# Design review of a nanobody against MazF

The target was MazF from Pseudomonadota, annotated as a transcriptional modulator of MazE/toxin.

Target sequence: MPPMTSYRFGDIVLVPFPFSNLTESKQRPAVIVSPAAYQQARPDCILLAITSQIRAPLSYGEALIDDWKAAGLLKPSLFKPLIFTVEQSLIRRRLGALMQSDQETLGGIIRLIMQQGLSA

Starting nanobody, numbered sequentially along the chain: QVQLVESGGGMVQPGGSLRLSCAASGFTFKNYFMSWVRRAPGKGPEWVSTISSDDDYTSYAESVEGRFTISRDNAKNTLYLQMNSLKPEDTALYYCAKLSSRSVGGPNHYWGQGTQVTVSS

Backbone model:
């Protein structure tokens, strides 16, 4: 089987999103939240959405990306608590990766929204 | 403790101008995104404008774009909203809001008491 570049947690990628307007598709940034072992074992990635629409008040599960430029984003951006999957073949390119402190923020969002039902 | 004190509101005729100020204390003002939010009588909060910590990025609600200008003076810990070409629909209580950059979950924004803007014909 041919090797692929393994995406990892915190990678910022461009993915196509479906649209209701006349534009065929839009490329939108999103962050990989699945580990490399997931990508090696499956055809898809698990992603969390990113938006540049920063409006107060922030909604439940949203948080700013402090080092957005270092992560390869073109505008100040925030995490949205919208989790989805995309086939790896549909990822257009990798823009960069989150700095460590923003990875910690992302981990906090995941714990916040998915922690119900977990046991120590 | 975070304190935000809005001022500069008042009564104006349509087409008039006002400049709102928000004095901030209890946090390192220059490190945080700031917003203006307004609440008209009987309505929920409506986002007006956001400015980045270093003021390189600003954004506006469509209803105010071209008429309102957000700015900040990080040396004076003050947020501003210049409001021009005011309309009756701009009548509202205006709040400044501090956005938390590292907070996860829950509403981690702080509000002042607000300053009233009334635009009457």
């Amino acid at each position: 089987m041919p090797p692929m570049t393994s995406y990892r947690f915190g990678d910022i990628v461009l993915v196509p999103f479906p649209f209701s307007n006349l534009t065929e598709s839009k490329q939108r940034p999103a962050v990989i939240v699945s580990p490399a072992a997931y990508q090696q074992a499956r055809p898809d990635c698990i992603l969390l959405a990113i938006t540049s629409q920063i409006r107060a008040p922030l909604s439940y599960g949203e948080a700013l990306i402090d080092d957005w430029k270092a992560a390869g984003l073109l505008k100040p951006s925030l995490f949205k608590p919208l989790i989805f999957t995309v086939e790896q073949s549909l990822i257009r390119r990798r823009l960069g990766a989150l700095m460590q402190s923003d990875q910690e923020t992302l981990g906090g969002i995941i714990r916040l929204i998915m922690q119900q039902g977990l046991s120590a | 403790q975070v304190q935000l004190v809005e001022s500069g509101g008042g009564m104006v005729q349509p087409g008039g101008s006002l400049r709102l100020s928000c004095a901030a204390s209890g946090f390192t003002f220059k490190n945080y995104f700031m917003s203006w939010v307004r609440r008209a009588p009987g309505k929920g909060p409506e986002w007006v404008s956001t400015i980045s910590s270093d003021d390189d990025y600003t954004s506006y609600a469509e209803s105010v774009e071209g008429r309102f200008t957000i700015s900040r003076d990080n040396a004076k810990n003050t947020l501003y909203l210049q409001m021009n070409s005011l309309k009756p629909e701009d009548t509202a209580l205006y709040y400044c809001a501090k956005l938390s950059s590292r907070s996860v979950g829950g509403p981690n924004h702080y509000w002042g008491q607000g300053t009233q803007v009334t635009v009457s014909s």

All structures and effects described here were computed, not measured by experiment.

## CDR3 beside target P57 and D66

Trial 1 made the CDR3 change H109F, which was predicted to be deleterious relative to the starting design. Histidine had rested against target P57, and phenylalanine kept that contact while also reaching A56. The added packing did not explain the setback, though it is possible that this site suited a side chain with a polar end.

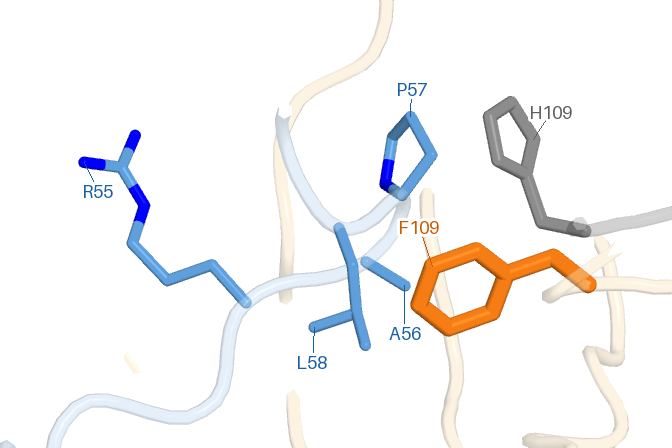
H109F beside target R55, A56, P57 and L58, with the old side chain in gray, the new one in orange and target residues in blue. Here and below, any dashes link polar atoms that lie close in one sampled model; the description keeps to bonds found in a majority of the models.

Trial 2 paired Y57M in CDR2 with S101W in CDR3, and the model found the variant much less likely to bind. Binder Y57 had hydrogen-bonded to the backbone of target S52 and lain against P76, while binder S101 had touched target L64 and hydrogen-bonded to D66. No reliable binding arrangement emerged. Methionine lacks tyrosine's hydroxyl, and tryptophan may have been too bulky for a serine's place, so either change could have been responsible.

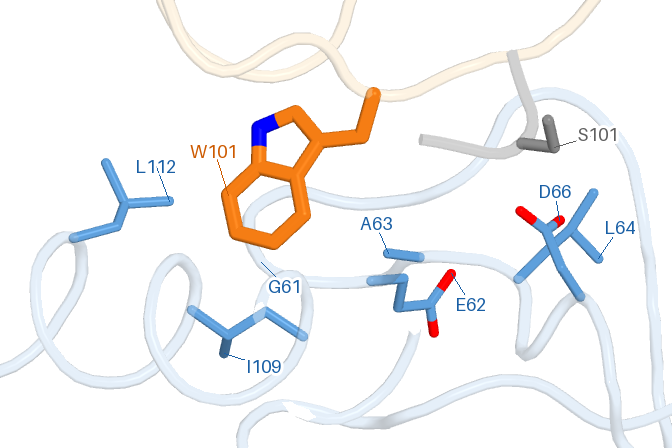
S101W, superimposed on the earlier design's pose, with target G61 to L64, D66, I109 and L112.

## The surface around target I54 and L64

In trial 3, the combination of F33Y, S52D and R102K was predicted to be damaging. F33 in CDR1 had covered target I54, L64 and P76, and binder S52 had lacked a stable partner. R102 in CDR3 had formed a salt bridge with target D66 and a hydrogen bond with target S101. The variant could not be placed with confidence, leaving the cause open, even though two of its changes preserved an aromatic ring and a positive charge.

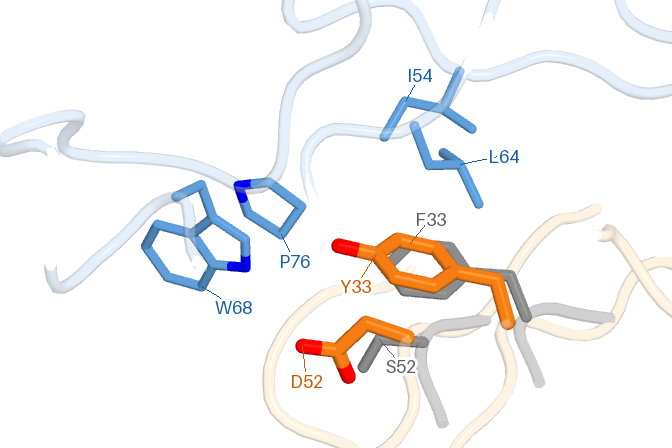
F33Y and S52D with target I54, L64, W68 and P76.

Trial 4 tested L99V alone in CDR3 and gave a design less likely to bind, by the model. Leucine had contacted target A56 and L58, whereas valine met L58 and L64. The shorter side chain thus gave up A56, suggesting that reach toward this part of the target loop mattered.

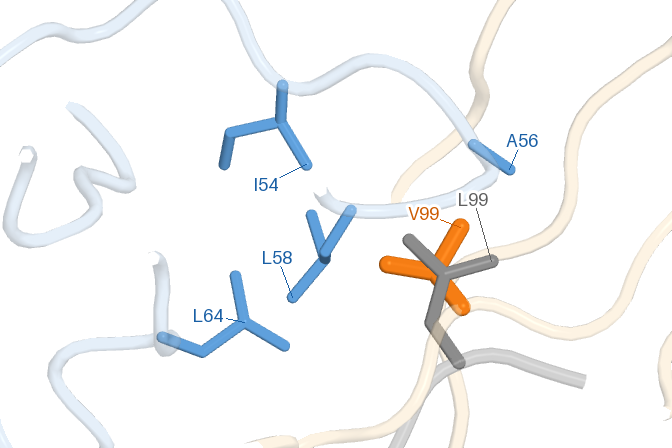
L99V among target I54, A56, L58 and L64.

F33Y returned with H109D in trial 5, and the pair was predicted to be deleterious. Tyrosine kept phenylalanine's contacts with target I54, L64 and P76, but aspartate only grazed P57 and L58 where histidine had packed against P57.

Contacts also shifted along CDR3. Binder S101 exchanged its hydrogen bond to target D66 for a backbone pairing with L64. Binder R102 left target D66 and S101, instead touching A63 and hydrogen-bonding to T105. These gains apparently did not offset the losses.

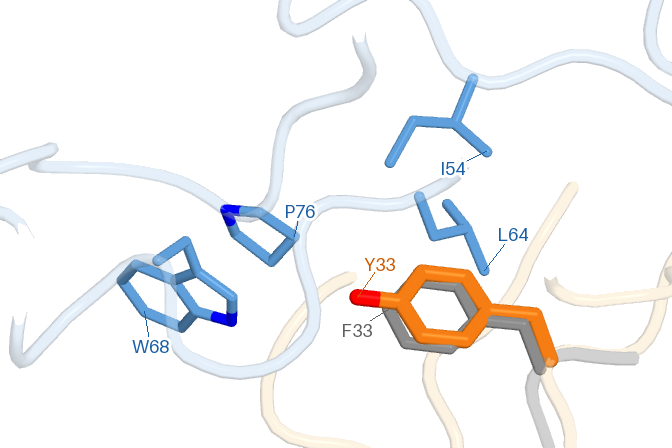
F33Y facing target I54, L64, W68 and P76.

## The middle of CDR3

Trial 6 introduced S59D, S103T and G106P, which together were predicted to be neutral. Binder position 59 lost a glancing contact with target I54, threonine at 103 brushed target E62 and A63, and position 106 had no consistent partner before or after. These positions probably tolerated change because they contributed little to the interface. The starting sequence remained the best design so far.

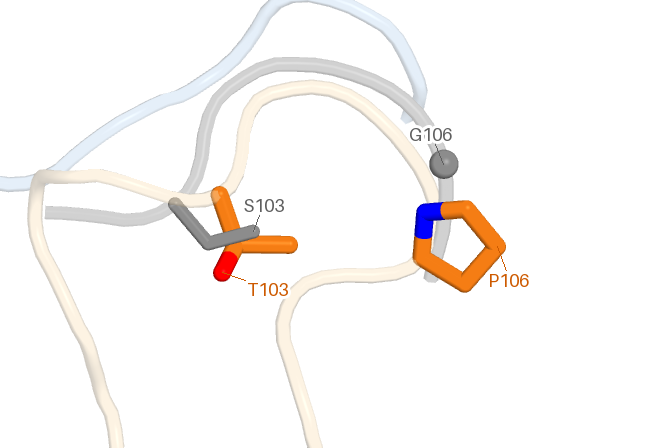
S103T and G106P, with no target residue near enough to be drawn.

The single change R102D, in trial 7, was predicted to be severely damaging. It removed the arginine that had engaged target D66 and S101, and the model found no dependable pose. Reversing the charge would put a carboxylate near that of target D66, so repulsion may have compounded the loss of a long hydrogen-bond donor.

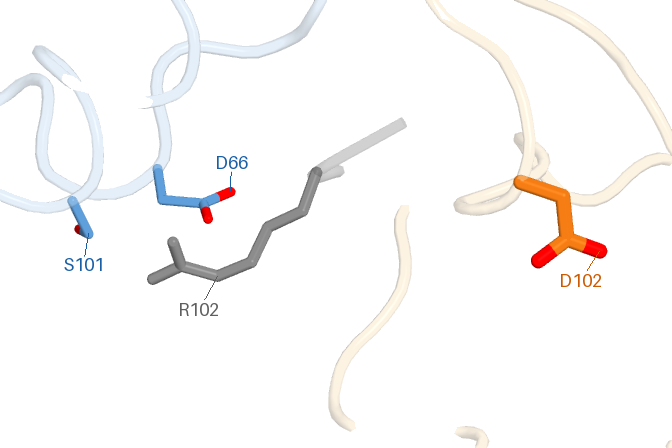
R102D, overlaid on the earlier design's pose, with target D66 and S101.

Trial 8 combined F33Y, R102G and G105Y, making binding less likely in the model. Binder Y33 retained the original ring's partners, and Y105 settled against target L112, which glycine had scarcely reached. Binder G102, however, only skimmed target D66 and T105. The arginine's polar contacts were gone, as was the hydrogen bond from binder S101 to target D66. Those losses plausibly outweighed the new packing, although F33Y may have had a cost of its own.

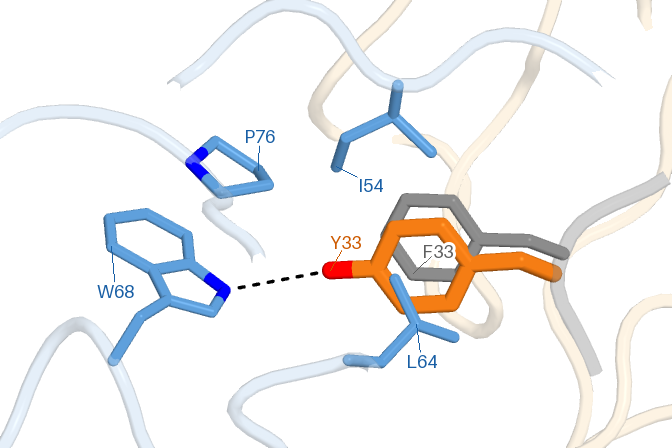
The F33Y change, shown with target I54, L64, W68 and P76.

## CDR2 and the loops around it

With Y57S and G105P, trial 9 was predicted to be strongly deleterious. The new contacts could not be assigned because the pose was uncertain. Serine is probably too short to replace a tyrosine that both lay on target P76 and bonded to the backbone of target S52. Binder G105 had only brushed target L112, but a rigid proline there might have distorted CDR3.

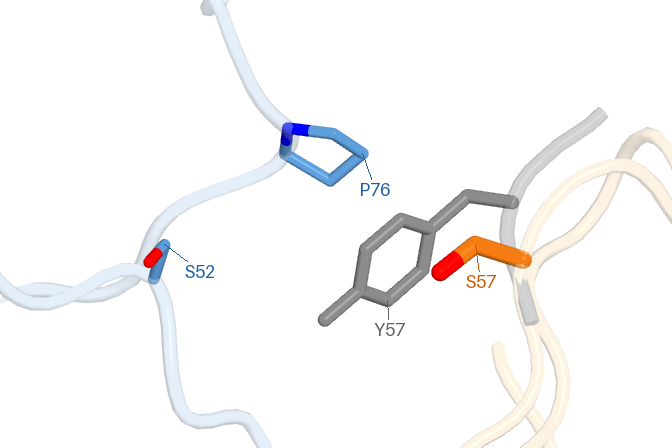
Y57S near target S52 and P76.

Trial 10 joined Y57S to S59N, and this variant was also far less likely to bind, by the model. Again, no convincing complex was found. Binder S59 had made only slight contact with target I54 and had accepted aspartate in trial 6, so the loss of binder Y57 was the likelier cause. Every replacement of that tyrosine accompanied a large predicted loss, though none was tested alone.

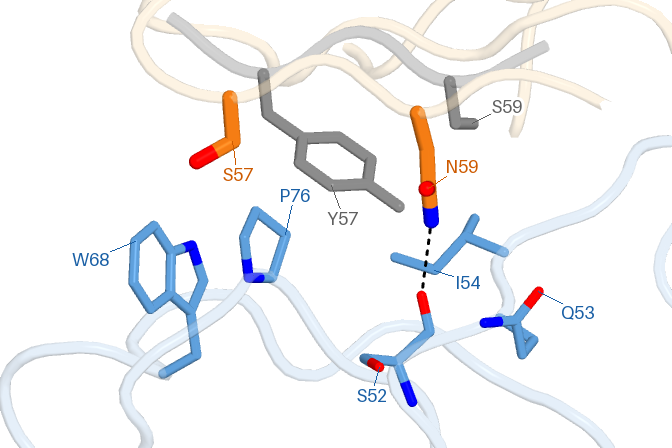
Y57S and S59N with target S52, Q53, I54, W68 and P76.

S35E, S59A and R102L made up trial 11 and were predicted to be highly damaging. The two binder serines had lightly touched target A56 and I54, respectively, and the variant's placement was unresolved. Leucine could supply none of the arginine's polar bonds, while glutamate at CDR1 position 35 may have buried a charge near nonpolar target A56. The starting design was still the best design so far.

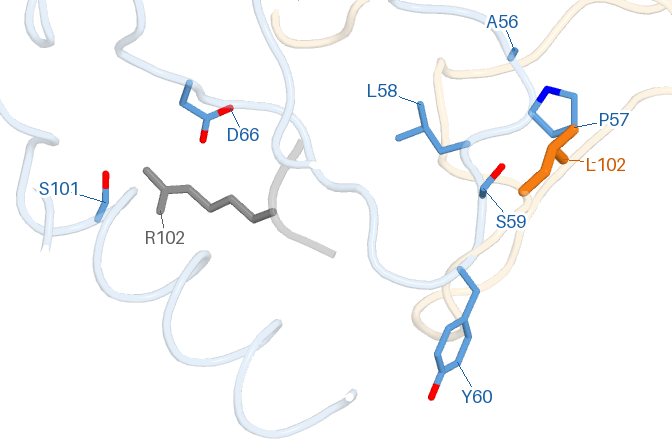
R102L, placed on the earlier design's pose, with target A56 to Y60, D66 and S101.

## CDR3 along the target loop from I54 to D66

Trial 12 changed CDR3 with L99Y, P107G and H109E, a set predicted to be beneficial. Where leucine had met target A56 and L58, tyrosine also reached I54, R55 and L64 and hydrogen-bonded to the backbone of A56. Binder G107 formed a backbone-to-backbone hydrogen bond with target L58, whereas proline had made no lasting contact. Binder E109 kept histidine's contact with target P57, packed against L58 and hydrogen-bonded to its backbone. Glutamate may have offered the reach that aspartate lacked and the polarity that phenylalanine lacked.

Elsewhere, binder framework residue P45 met target P57, and binder V104 gained a backbone pairing with target G61. Binder S101 lost its packing with target L64, and binder R102 lost its bonds to target D66 and S101, so that particular salt bridge was dispensable here. A closer fit to the loop's backbone probably explained the gain, but no single change could be credited. All three were carried forward.

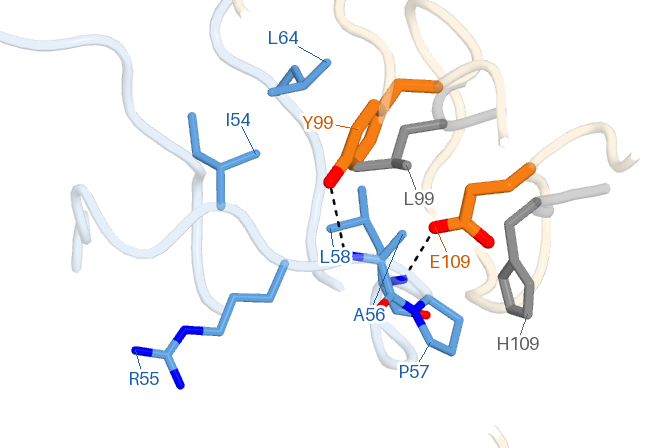
L99Y and H109E along target I54 to L58, with target L64.

Trial 13 added S101T to this new best design so far and made it more likely to bind, by the model. Serine's hydrogen bond to target D66 gave way to packing by threonine, and binder Y99 gained a hydrogen bond to the backbone of target I54. The extra methyl group may have improved the local fit or steadied CDR3 without the bulk of the tryptophan tried earlier. The change was kept.

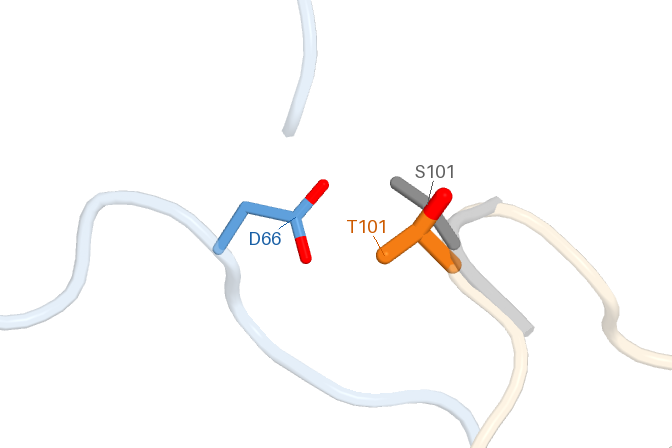
S101T next to target D66.

In trial 14, S53P in CDR2 and S100V in CDR3 were together predicted to be advantageous. Binder position 53 still had no regular contact with the target, position 100 still only grazed target L64, and binder E109 stopped packing against target L58. The contacts did not account for the improvement. Proline and valine both restrict the backbone more than serine does, so better-organized loops were one possibility. Both changes entered the best design so far.

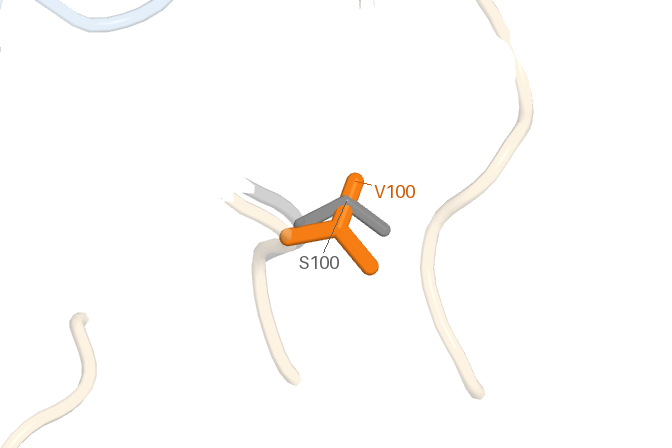
S100V, with no target residue within drawing distance.

Trial 15 applied F33V and Y99P, which were predicted to be strongly deleterious. Binder F33 had lain against target I54 and P76, while Y99 had contacted target I54, A56, L58 and L64 and hydrogen-bonded to the backbones of I54 and A56. The variant yielded no trustworthy pose. Removing both rings probably stripped away much of the packing around target I54, and proline could not reproduce the tyrosine's hydrogen bonds. Neither change was kept.

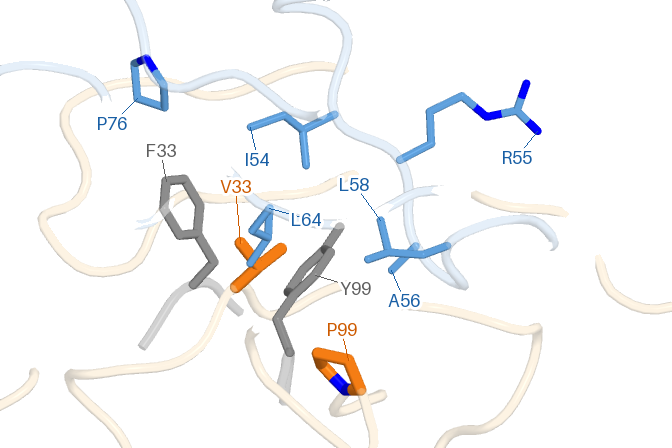
Y99P and F33V with target I54, R55, A56, L58, L64 and P76.

## The interface as a whole

The best design overall came from trial 14 and carried S53P, L99Y, S100V, S101T, P107G and H109E. By the model, it was far more likely to bind than the starting nanobody, and its interface was predicted with confidence.

Final sequence: QVQLVESGGGMVQPGGSLRLSCAASGFTFKNYFMSWVRRAPGKGPEWVSTISPDDDYTSYAESVEGRFTISRDNAKNTLYLQMNSLKPEDTALYYCAKYVTRSVGGGNEYWGQGTQVTVSS

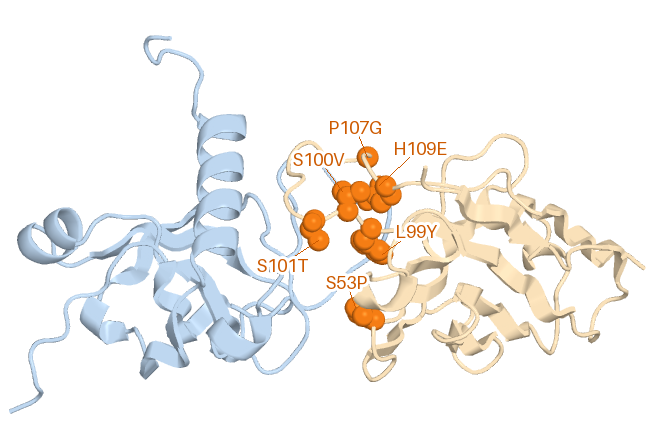
The whole final complex, with the target in pale blue, the binder in pale orange and side chains that differ from the start as orange spheres.

The predictions favored a binder that both covered the target loop from S52 to L64 and hydrogen-bonded to its backbone. In CDR3, the preferred combination was a large aromatic residue with a hydroxyl at 99, glycine at 107 and a long polar side chain, glutamate, at 109. In CDR2, T50 and Y57 bonded to the backbones of target I54 and S52, respectively. Binder F33 covered target I54 and P76, while framework residues V37, P45, W47 and W111 supplied a nonpolar surface for target R55 to P57.

Toward the target's helices, the model favored a small branched threonine at binder position 101, against target D66. Binder R102 ended in a salt bridge with target E104, supporting a long, positive side chain near these acidic residues. The compact, nonpolar binder V104, which was never varied, sat against target G108, I109 and L112. Binder positions 59, 103 and 106 appeared more permissive, at least in the starting design.

The clearest things to avoid in the binder, each predicted from a single change, were aspartate at 102, the shorter valine at 99 and phenylalanine at 109. With less certainty, because the changes came in groups, the predictions also argued against replacing F33 or Y57, adding a bulky ring at 101, introducing an acid at 35, or placing proline at 99 or 105.